The binder in this story covers a largely hydrophobic patch on the ascorbate-specific PTS system EIIA component from Anaerolineaceae. Helices supply methionines and leucines, and the loops beside them add a tyrosine, a histidine and more nonpolar side chains. The binder is a nanobody of 121 residues.

Target sequence: MRVSYETIGNYMFKKENILTKVKAGNWTEAIRIAGGLLESSGSITSKYTDAMIDAVKEMGPYMVILPHFALAHAAPSKEVLKDDFALITLEEPVLFGVPNDPVYIILALCAKDGKSHMDSLAKIAKVLMEENTIQEMIDAKTPQEILDITEKHLL

Starting nanobody: QVQLVETGGGSVQAGDSLTLSCAASERDVFIINMGWYRQVPGKEREPVAALKDFGVKANYADSVEGRFTISRDNAKNTMYLRMSSLKPEDTAVYYCAARMITSDARYRRYWGQGTQVTVSS

Folding the sequences together gives this model.
């Protein structure tokens, strides 16, 4: 049986790992929602979600890597069971206290090791390199629209 | 520990060109943006040119736009600043800087040690 790279080790997004137009009162709550998707997928424990929140507190403003877009992640650890992504968009934005505020999009990333982590970041960059992608995601109303946006930039 | 290493500085005459290079010492880094700054003694560092959006979008200071070009060779993990039509007022120490994510998932900003560019009239 032939299995494509995209099927085995290179998922960018699964529809069940996407929520659009979510309500969150602050950035901590937003990250817990995004981490909750990874927890429900069996990809991380709740301790990894705690680690992502702690990483934001420790590292500060670099978390919001582009205008309106935050990357939530922590160091690889035993709390990561498989490599995965989750993405939420927010109905009302949250503030991290940085120049790239306000934030409408949280992408949560988990990886089992440093190499998988770098490979996952490269996929994220490929999607985000297109100038309009952030605004298209902000405007998207359904998880399917997010998938459509990301697939056209990966092909 | 990641280091940024600048090369290519030197002394030239007005109207000449120089190309500066900046290389990261390690391959296992994810560069979010990078750029060049310059500093004249007694003044603050000022931005010169930057590659943003993971190396796709170039921004320039007004004083160098049209004369300087920033670029990146992804295969060598090296950034360049091609400086054309140099003027005496371009004399400064040039620093490269990069914001990156390392394999331990930490966000870091690094500066190079600087390279002197001197432009004589």
């Amino acid at each position: 049986m032939r299995v494509s790279y995209e099927t085995i080790g290179n998922y960018m997004f699964k529809k069940e790992n996407i929520l659009t137009k979510v309500k969150a009162g602050n950035w901590t709550e937003a990250i817990r929602i995004a981490g909750g998707l990874l927890e429900s997928s069996g990809s991380i424990t709740s301790k990894y979600t705690d680690a992502m929140i702690d990483a934001v507190k420790e590292m500060g403003p670099y978390m919001v890597i582009l205008p309106h877009f935050a990357l939530a992640h922590a160091a690889p650890s035993k709390e990561v069971l498989k490599d995965d992504f989750a993405l939420i968009t927010l109905e009302e934005p949250v503030l991290f206290g940085v120049p790239n505020d306000p934030v409408y999009i949280i992408l949560a990333l988990c990886a089992k090791d440093g190499k998988s982590h770098m490979d996952s970041l490269a996929k994220i960059a490929k999607v985000l390199m297109e100038e309009n992608t952030i605004q298209e995601m902000i405007d998207a109303k359904t998880p399917q629209e997010i998938l459509d946006i990301t697939e056209k930039h990966l092909l | 520990q990641v280091q940024l290493v600048e090369t290519g500085g030197g002394s030239v005459q007005a109207g000449d060109s120089l190309t500066l290079s900046c290389a990261a010492s390690e391959r296992d880094v994810f560069i979010i943006n990078m750029g060049w700054y310059r500093q004249v003694p007694g003044k603050e560092r000022e931005p010169v040119a930057a590659l943003k959006d993971f190396g796709v979008k170039a921004n320039y200071a007004d004083s160098v736009e049209g004369r300087f070009t920033i670029s990146r060779d992804n295969a060598k993990n090296t950034m360049y600043l091609r400086m054309s039509s140099l003027k005496p007022e371009d004399t400064a120490v040039y620093y490269c800087a990069a914001r990156m994510i390392t394999s331990d998932a930490r966000y870091r900003r690094y500066w190079g040690q600087g390279t002197q560019v001197t432009v004589s009239s």

Every structure and outcome here is computed, and none has been confirmed by experiment. Numbering runs sequentially along each chain, with no antibody scheme. Edits are always to the nanobody, and each design is built on and compared with the best so far, the baseline.

Which way does D28N/F30D/A105L/Y107N move predicted binding? In CDR1, D28 grazes target M118 and F30 rests on target L121 and A125. In CDR3, A105 meets target H73 and A74, while Y107 lies against target M59, Y62, M63, I65 and H73, hydrogen bonding to H73 and the L71 backbone. Predicted binding deteriorates sharply, and no reliable pose emerges. Trading two aromatic rings for small polar groups probably costs packing.

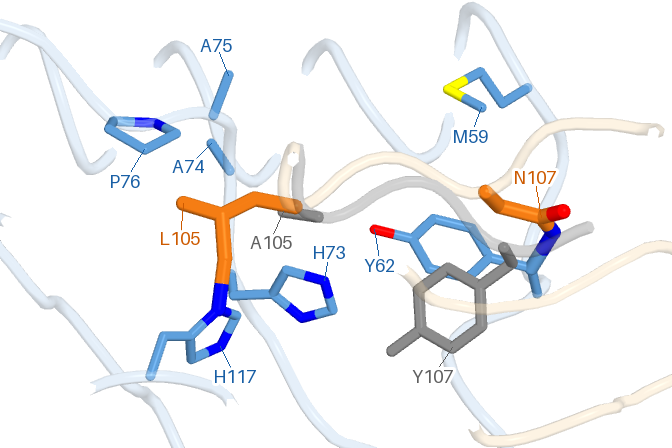
A105L and Y107N near target M59, Y62, H73 and A74, with old side chains gray, new ones orange and target residues blue. In every panel, a dashed line is a polar contact in that particular model; the text follows the consensus of the predictions, so the two can differ.

If only improvements count, does Y107P qualify? It replaces that same well-connected tyrosine. It doesn't; predicted binding goes down, and the placement is uncertain. Proline lacks the tyrosine's reach and hydroxyl, and in this baseline nothing seems to compensate.

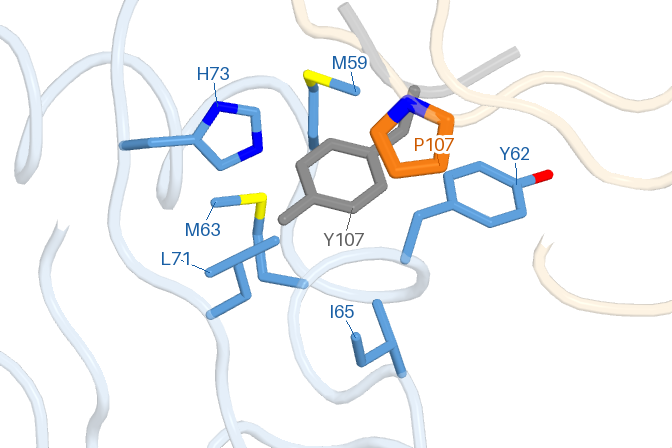
Y107P among target M59, Y62, M63, I65, L71 and H73.

Does R99K weaken predicted binding? R99, in CDR3, leans on target Y62. No, modelled binding looks unaffected. Lysine keeps the contact, so arginine's particular head group appears unnecessary.

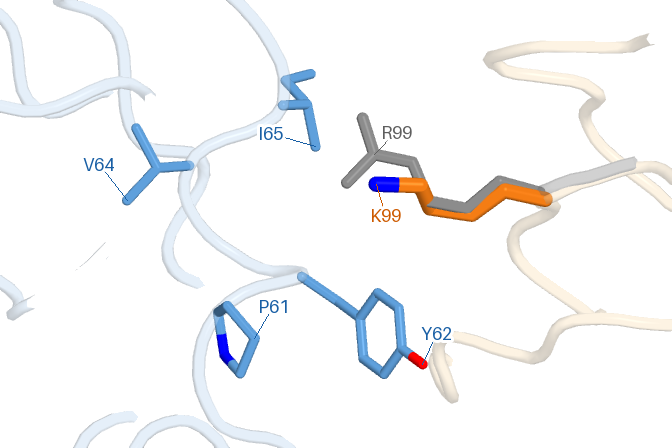
R99K beside target Y62 and I65.

What is the effect of R99E/I101Y/T102L/Y107T? Along with R99 and Y107, this changes I101, which sits against target H73 and L121, and T102, which brushes target H117 and M118. It is very unfavourable: predicted binding suffers badly. With no trustworthy pose, the blame can't be divided among these CDR3 edits.

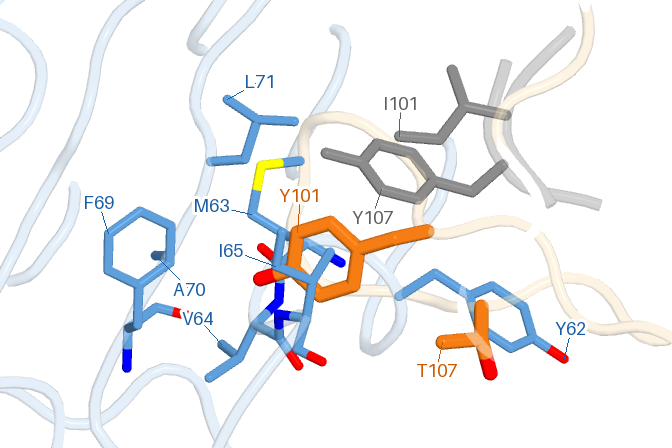
I101Y and Y107T laid onto the earlier pose, near target Y62, M63, I65 and L71.

Suppose F54V/I101Y/S103W/Y107I goes in: what happens? F54, in CDR2, spans target I65, L66, A125, L128 and M129. S103 skims target P76, G114, H117 and M118, and I101 and Y107 flank target H73. Binding is expected to weaken, with the pose left in doubt. Large rings at 101 and 103 may crowd the loop just as two other rings are removed.

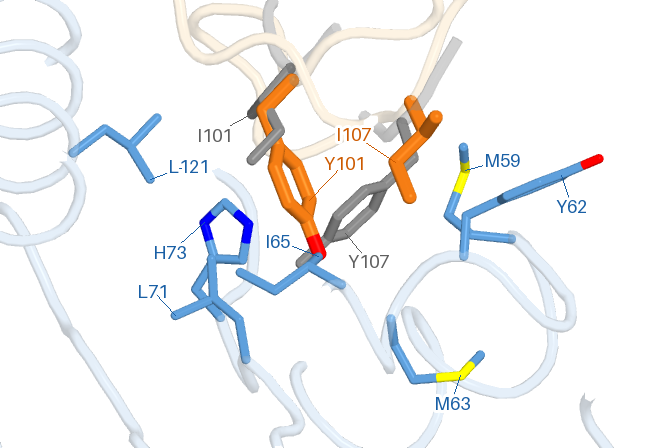
I101Y and Y107I near target Y62, H73 and L121.

Is I32V/F54K/A105G/Y107W predicted to bind more or less tightly? I32, in CDR1, shares target I65 with F54 and Y107, and A105 meets target H73 and A74. Far less tightly, by prediction, and without a settled pose. Putting lysine's charge on a nonpolar patch is one plausible cause.

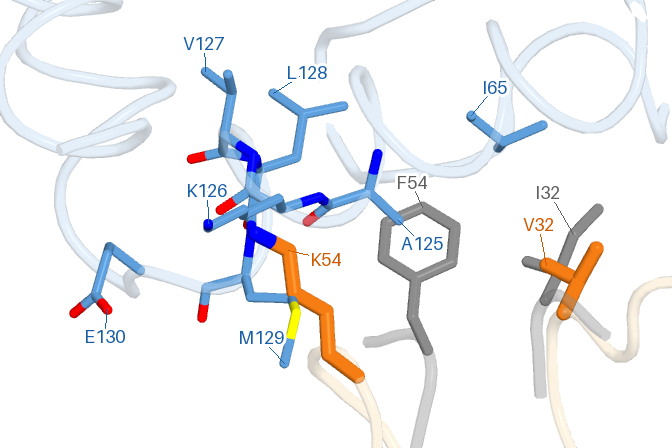
F54K and I32V laid onto the earlier pose, near target I65, L128 and M129.

Where does F30Q take computed binding? The ring at 30 covers target L121 and A125. Downward: modelled binding deteriorates and the pose becomes unreliable. This edit stands alone, which suggests that a polar amide is a poor substitute for phenylalanine on this greasy stretch of helix.

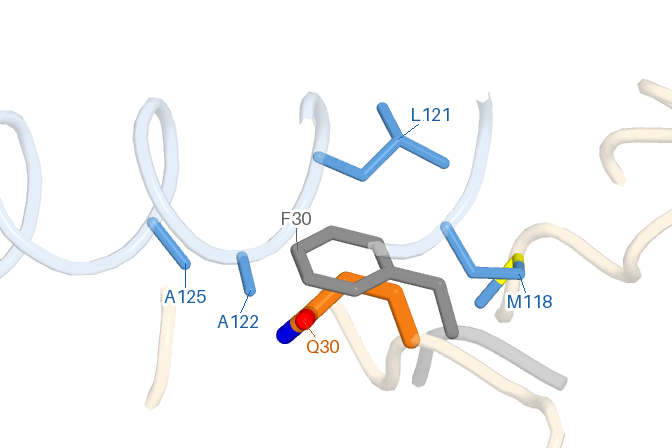
F30Q facing target M118, L121, A122 and A125.

Does F30L/R99L/T102R/Y107A make the cut? The old residues touch target L121 and A125 (F30), Y62 (R99), H117 and M118 (T102, lightly), and the surface around H73 (Y107). It doesn't; predicted binding falls, with no dependable pose. Smaller side chains at 30 and 107 may leave gaps.

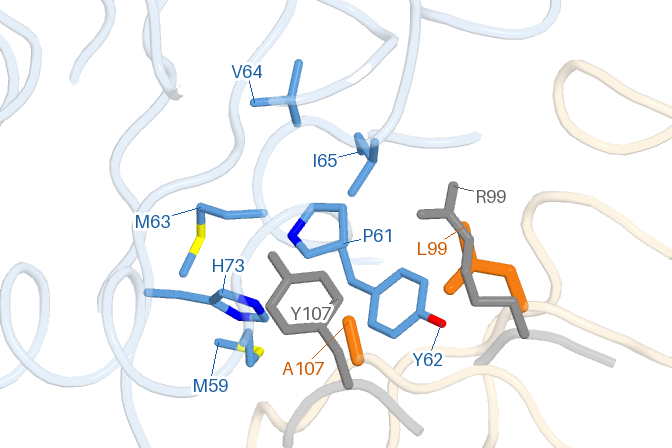
Y107A and R99L near target M59, Y62, I65 and H73.

Is D53N expected to weaken binding? D53, in CDR2, only just reaches target L66 and M129. No, it is predicted to strengthen binding, and D53N joins the baseline. The contacts stay the same and don't explain the gain. Perhaps a neutral amide is easier than a charged carboxylate to hold beside nonpolar residues.

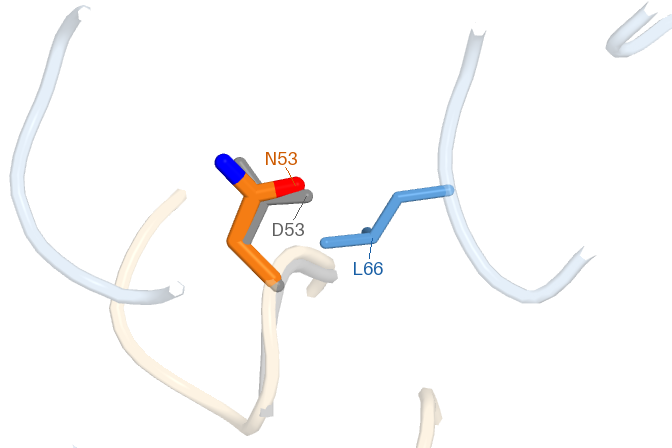
D53N next to target L66.

How does F30I/N53L/F54Y/Y107T fare? It changes the lightly engaged N53 and the rings that cover target L121 (F30), L66 and M129 (F54), and H73 (Y107). Very unfavourably: computed binding drops steeply and no convincing pose remains. Disturbing all three aromatic contacts at once may be too much.

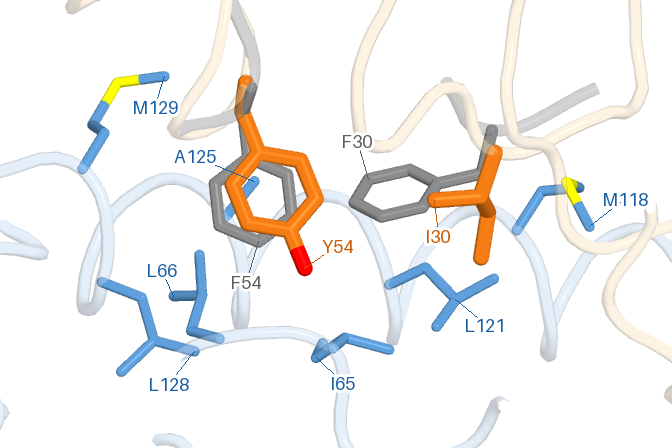
F54Y and F30I laid onto the earlier pose, near target L66, L121 and M129.

What would F54L/V56L/M100A/R109E do? F54 has its broad hydrophobic footprint, neighbouring V56 touches target M129, and M100 and R109 in CDR3 make no lasting contact. Binding would likely improve, the prediction says, so all four edits enter the baseline.

L54 keeps only target L66, L56 stays on target M129, and N53 now settles against target L66 and P67. R99 swaps a hydrogen bond to the target Y62 backbone for packing on that residue, and Y107 loses its bond to the target L71 backbone. A smaller residue at 54 may let CDR2 seat differently, but no single edit can claim the credit.

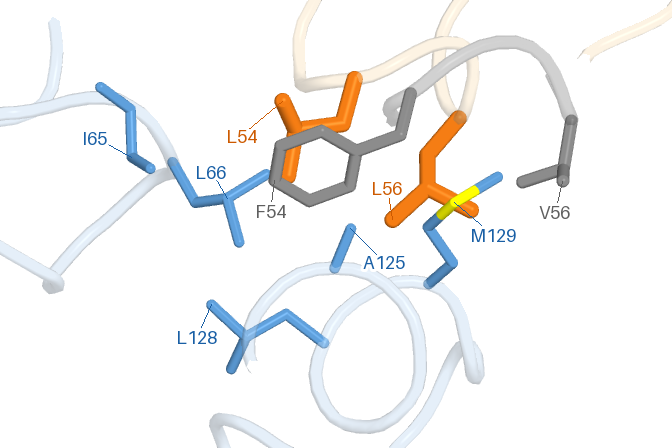
F54L and V56L near target I65, L66, L128 and M129.

Is the predicted grip tighter or looser with A105N? The small alanine nestles against target H73 and A74. Looser, in the model. Asparagine hydrogen bonds to target Y48, H73 and the A74 backbone and reaches target L109, with further gains elsewhere. But I101 leaves target L121, and S103 loses target G114 and its backbone bond to target H117. The larger side chain seems to pull CDR3 off that helix, so new hydrogen bonds need not add up to a gain.

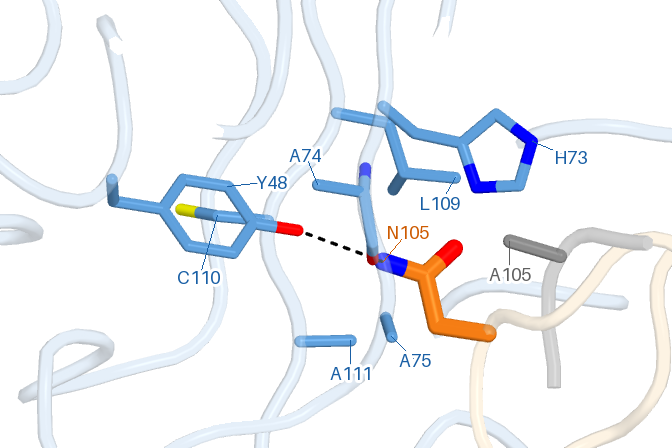
A105N among target Y48, H73, A74 and L109.

In which direction does S103A shift modelled binding? S103 now lies against target G114 and M118, its backbone bonded to target H117. In neither: predicted binding holds level, and the baseline stays. Alanine preserves those contacts, so the hydroxyl looks dispensable.

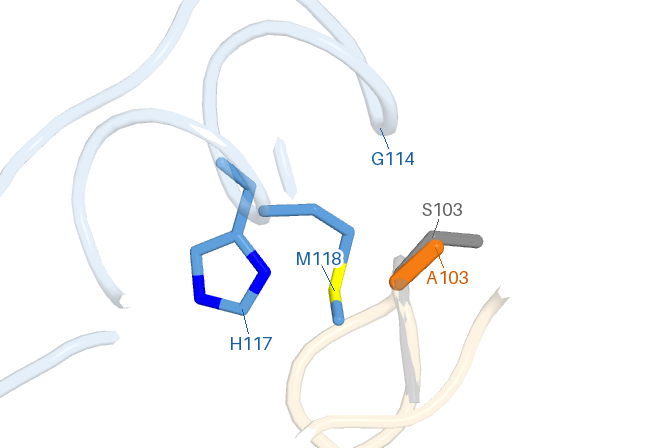
S103A against target G114, H117 and M118.

Does F30Y/L56Y/R99F/Y107W earn a place? These positions touch target L121 and A125 (F30), M129 (L56), Y62 (R99), and M59, Y62, M63 and H73 (Y107). It doesn't; predicted binding plunges, and the pose is unresolved. The combined bulk of these rings may not fit.

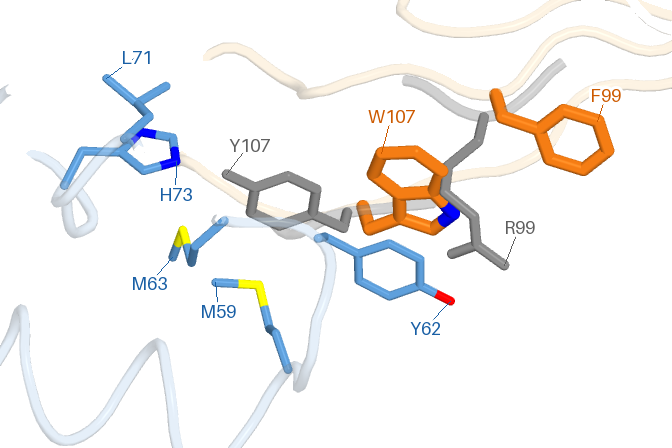
Y107W and R99F near target M59, Y62 and H73.

Does R99F on its own weaken predicted binding? The arginine rests on target Y62. No, computed binding barely moves. Phenylalanine rests there too, suggesting that this contact needs no positive charge.

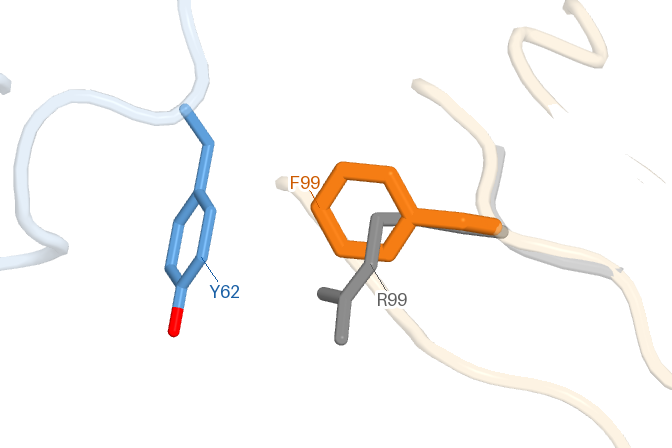
R99F beside target Y62.

What does D28G do to modelled binding? D28 has only a glancing contact with target M118. The predicted effect is neutral. Glycine stays just as marginal, as befits a position at the rim.

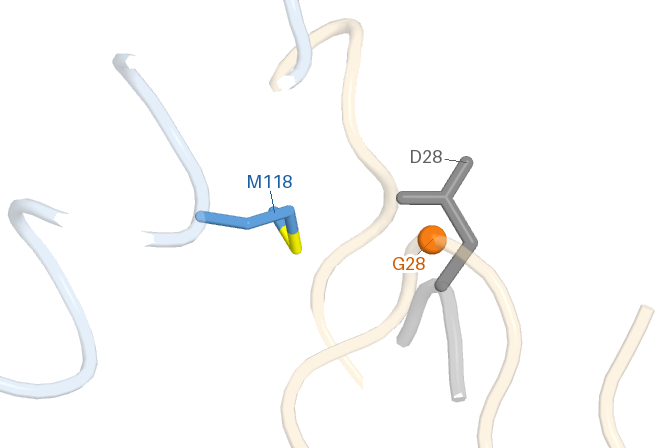
D28G near target M118.

What if L54F/R99Q/S103E/R106F is introduced? L54 touches target L66, R99 target Y62, and S103 target G114, H117 and M118. R106 lies on target M59 and forms a salt bridge with target E58. Binding is expected to weaken greatly.

F54 regains target I65, L128 and M129, and E103 keeps serine's contacts. However, Q99 lets go of target Y62, F106 holds target M59 without the salt bridge, and Y107 slips off M59. Losses along CDR3, or glutamate's charge in a close-fitting spot, may outweigh the restored packing.

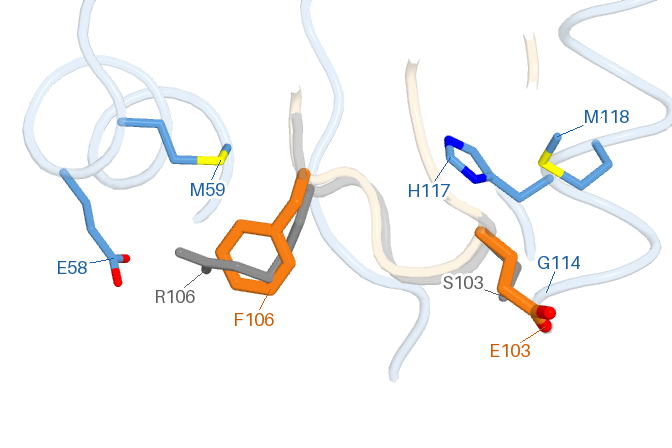
S103E and R106F near target E58, M59, G114, H117 and M118.

Is K52E/A58T/S103A/Y107P predicted to bind more or less tightly? K52 and A58 in CDR2 have no stable target contact. S103 sits at target G114, H117 and M118, and Y107 covers target M59, Y62, M63 and H73, hydrogen bonding to the last. More tightly, as modelled, and all four edits are kept.

E52 and T58 still make no steady contact, A103 keeps serine's contacts, and P107 touches target M59 and Y62. I101 now packs against target Y62, the A105 backbone bonds to that tyrosine, and N53 bonds to target N100, although R106 loses its salt bridge. Y107P alone hurt the starting design, so its effect appears to depend on its surroundings. Proline may let CDR3 close around target Y62 here, though the gain belongs to the whole set.

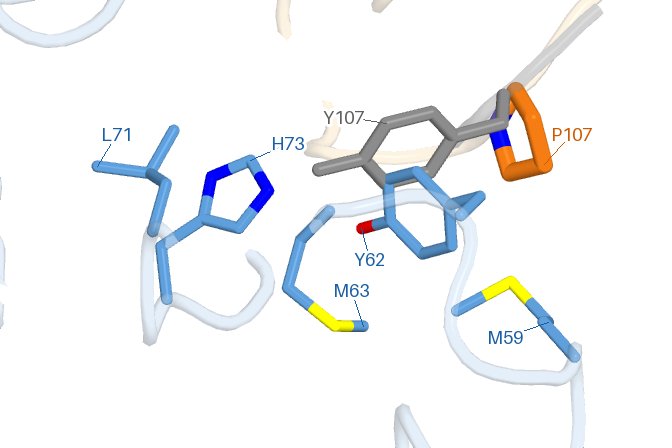
Y107P near target M59, Y62, M63 and H73.

That design is the best overall, carrying K52E/D53N/F54L/V56L/A58T/M100A/S103A/Y107P/R109E. It is predicted to bind far better than the start, with moderate confidence in the interface.

Final nanobody: QVQLVETGGGSVQAGDSLTLSCAASERDVFIINMGWYRQVPGKEREPVAALENLGLKTNYADSVEGRFTISRDNAKNTMYLRMSSLKPEDTAVYYCAARAITADARPREYWGQGTQVTVSS

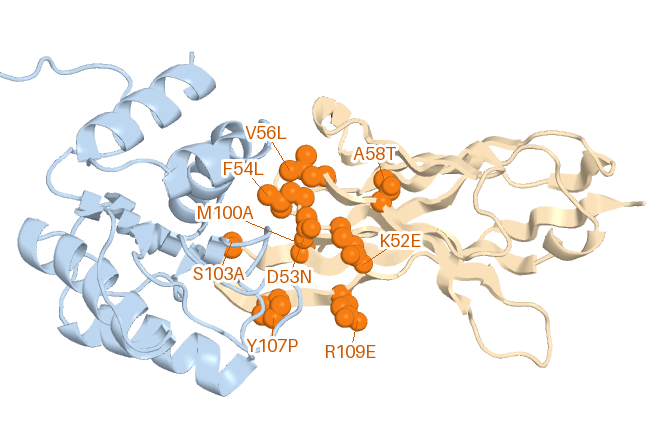
The final complex, with the target pale blue, the binder pale orange and side chains that differ from the start as orange spheres.

For this target, the predictions favor nonpolar contacts that fit without excess bulk. The nanobody's F30 covers target L121 and A125, I32 meets target I65, and I101 links target Y62, H73 and L121. In CDR2, a neutral N53 and an aliphatic L54 gather at target L66. In CDR3, small residues at 103 and 105 sit close to the target, with backbone hydrogen bonds from 102 and 103 to target H117 and from 105 to target Y62. R106 and P107 cover target M59, although proline succeeds only in the company of other edits.

Positions 28 and 99 tolerate the single edits tried, and the final design manages without the salt bridge to target E58. The predictions argue against a polar residue at 30, an acid at 53, a larger side chain at 105, and replacing several aromatic contacts at once.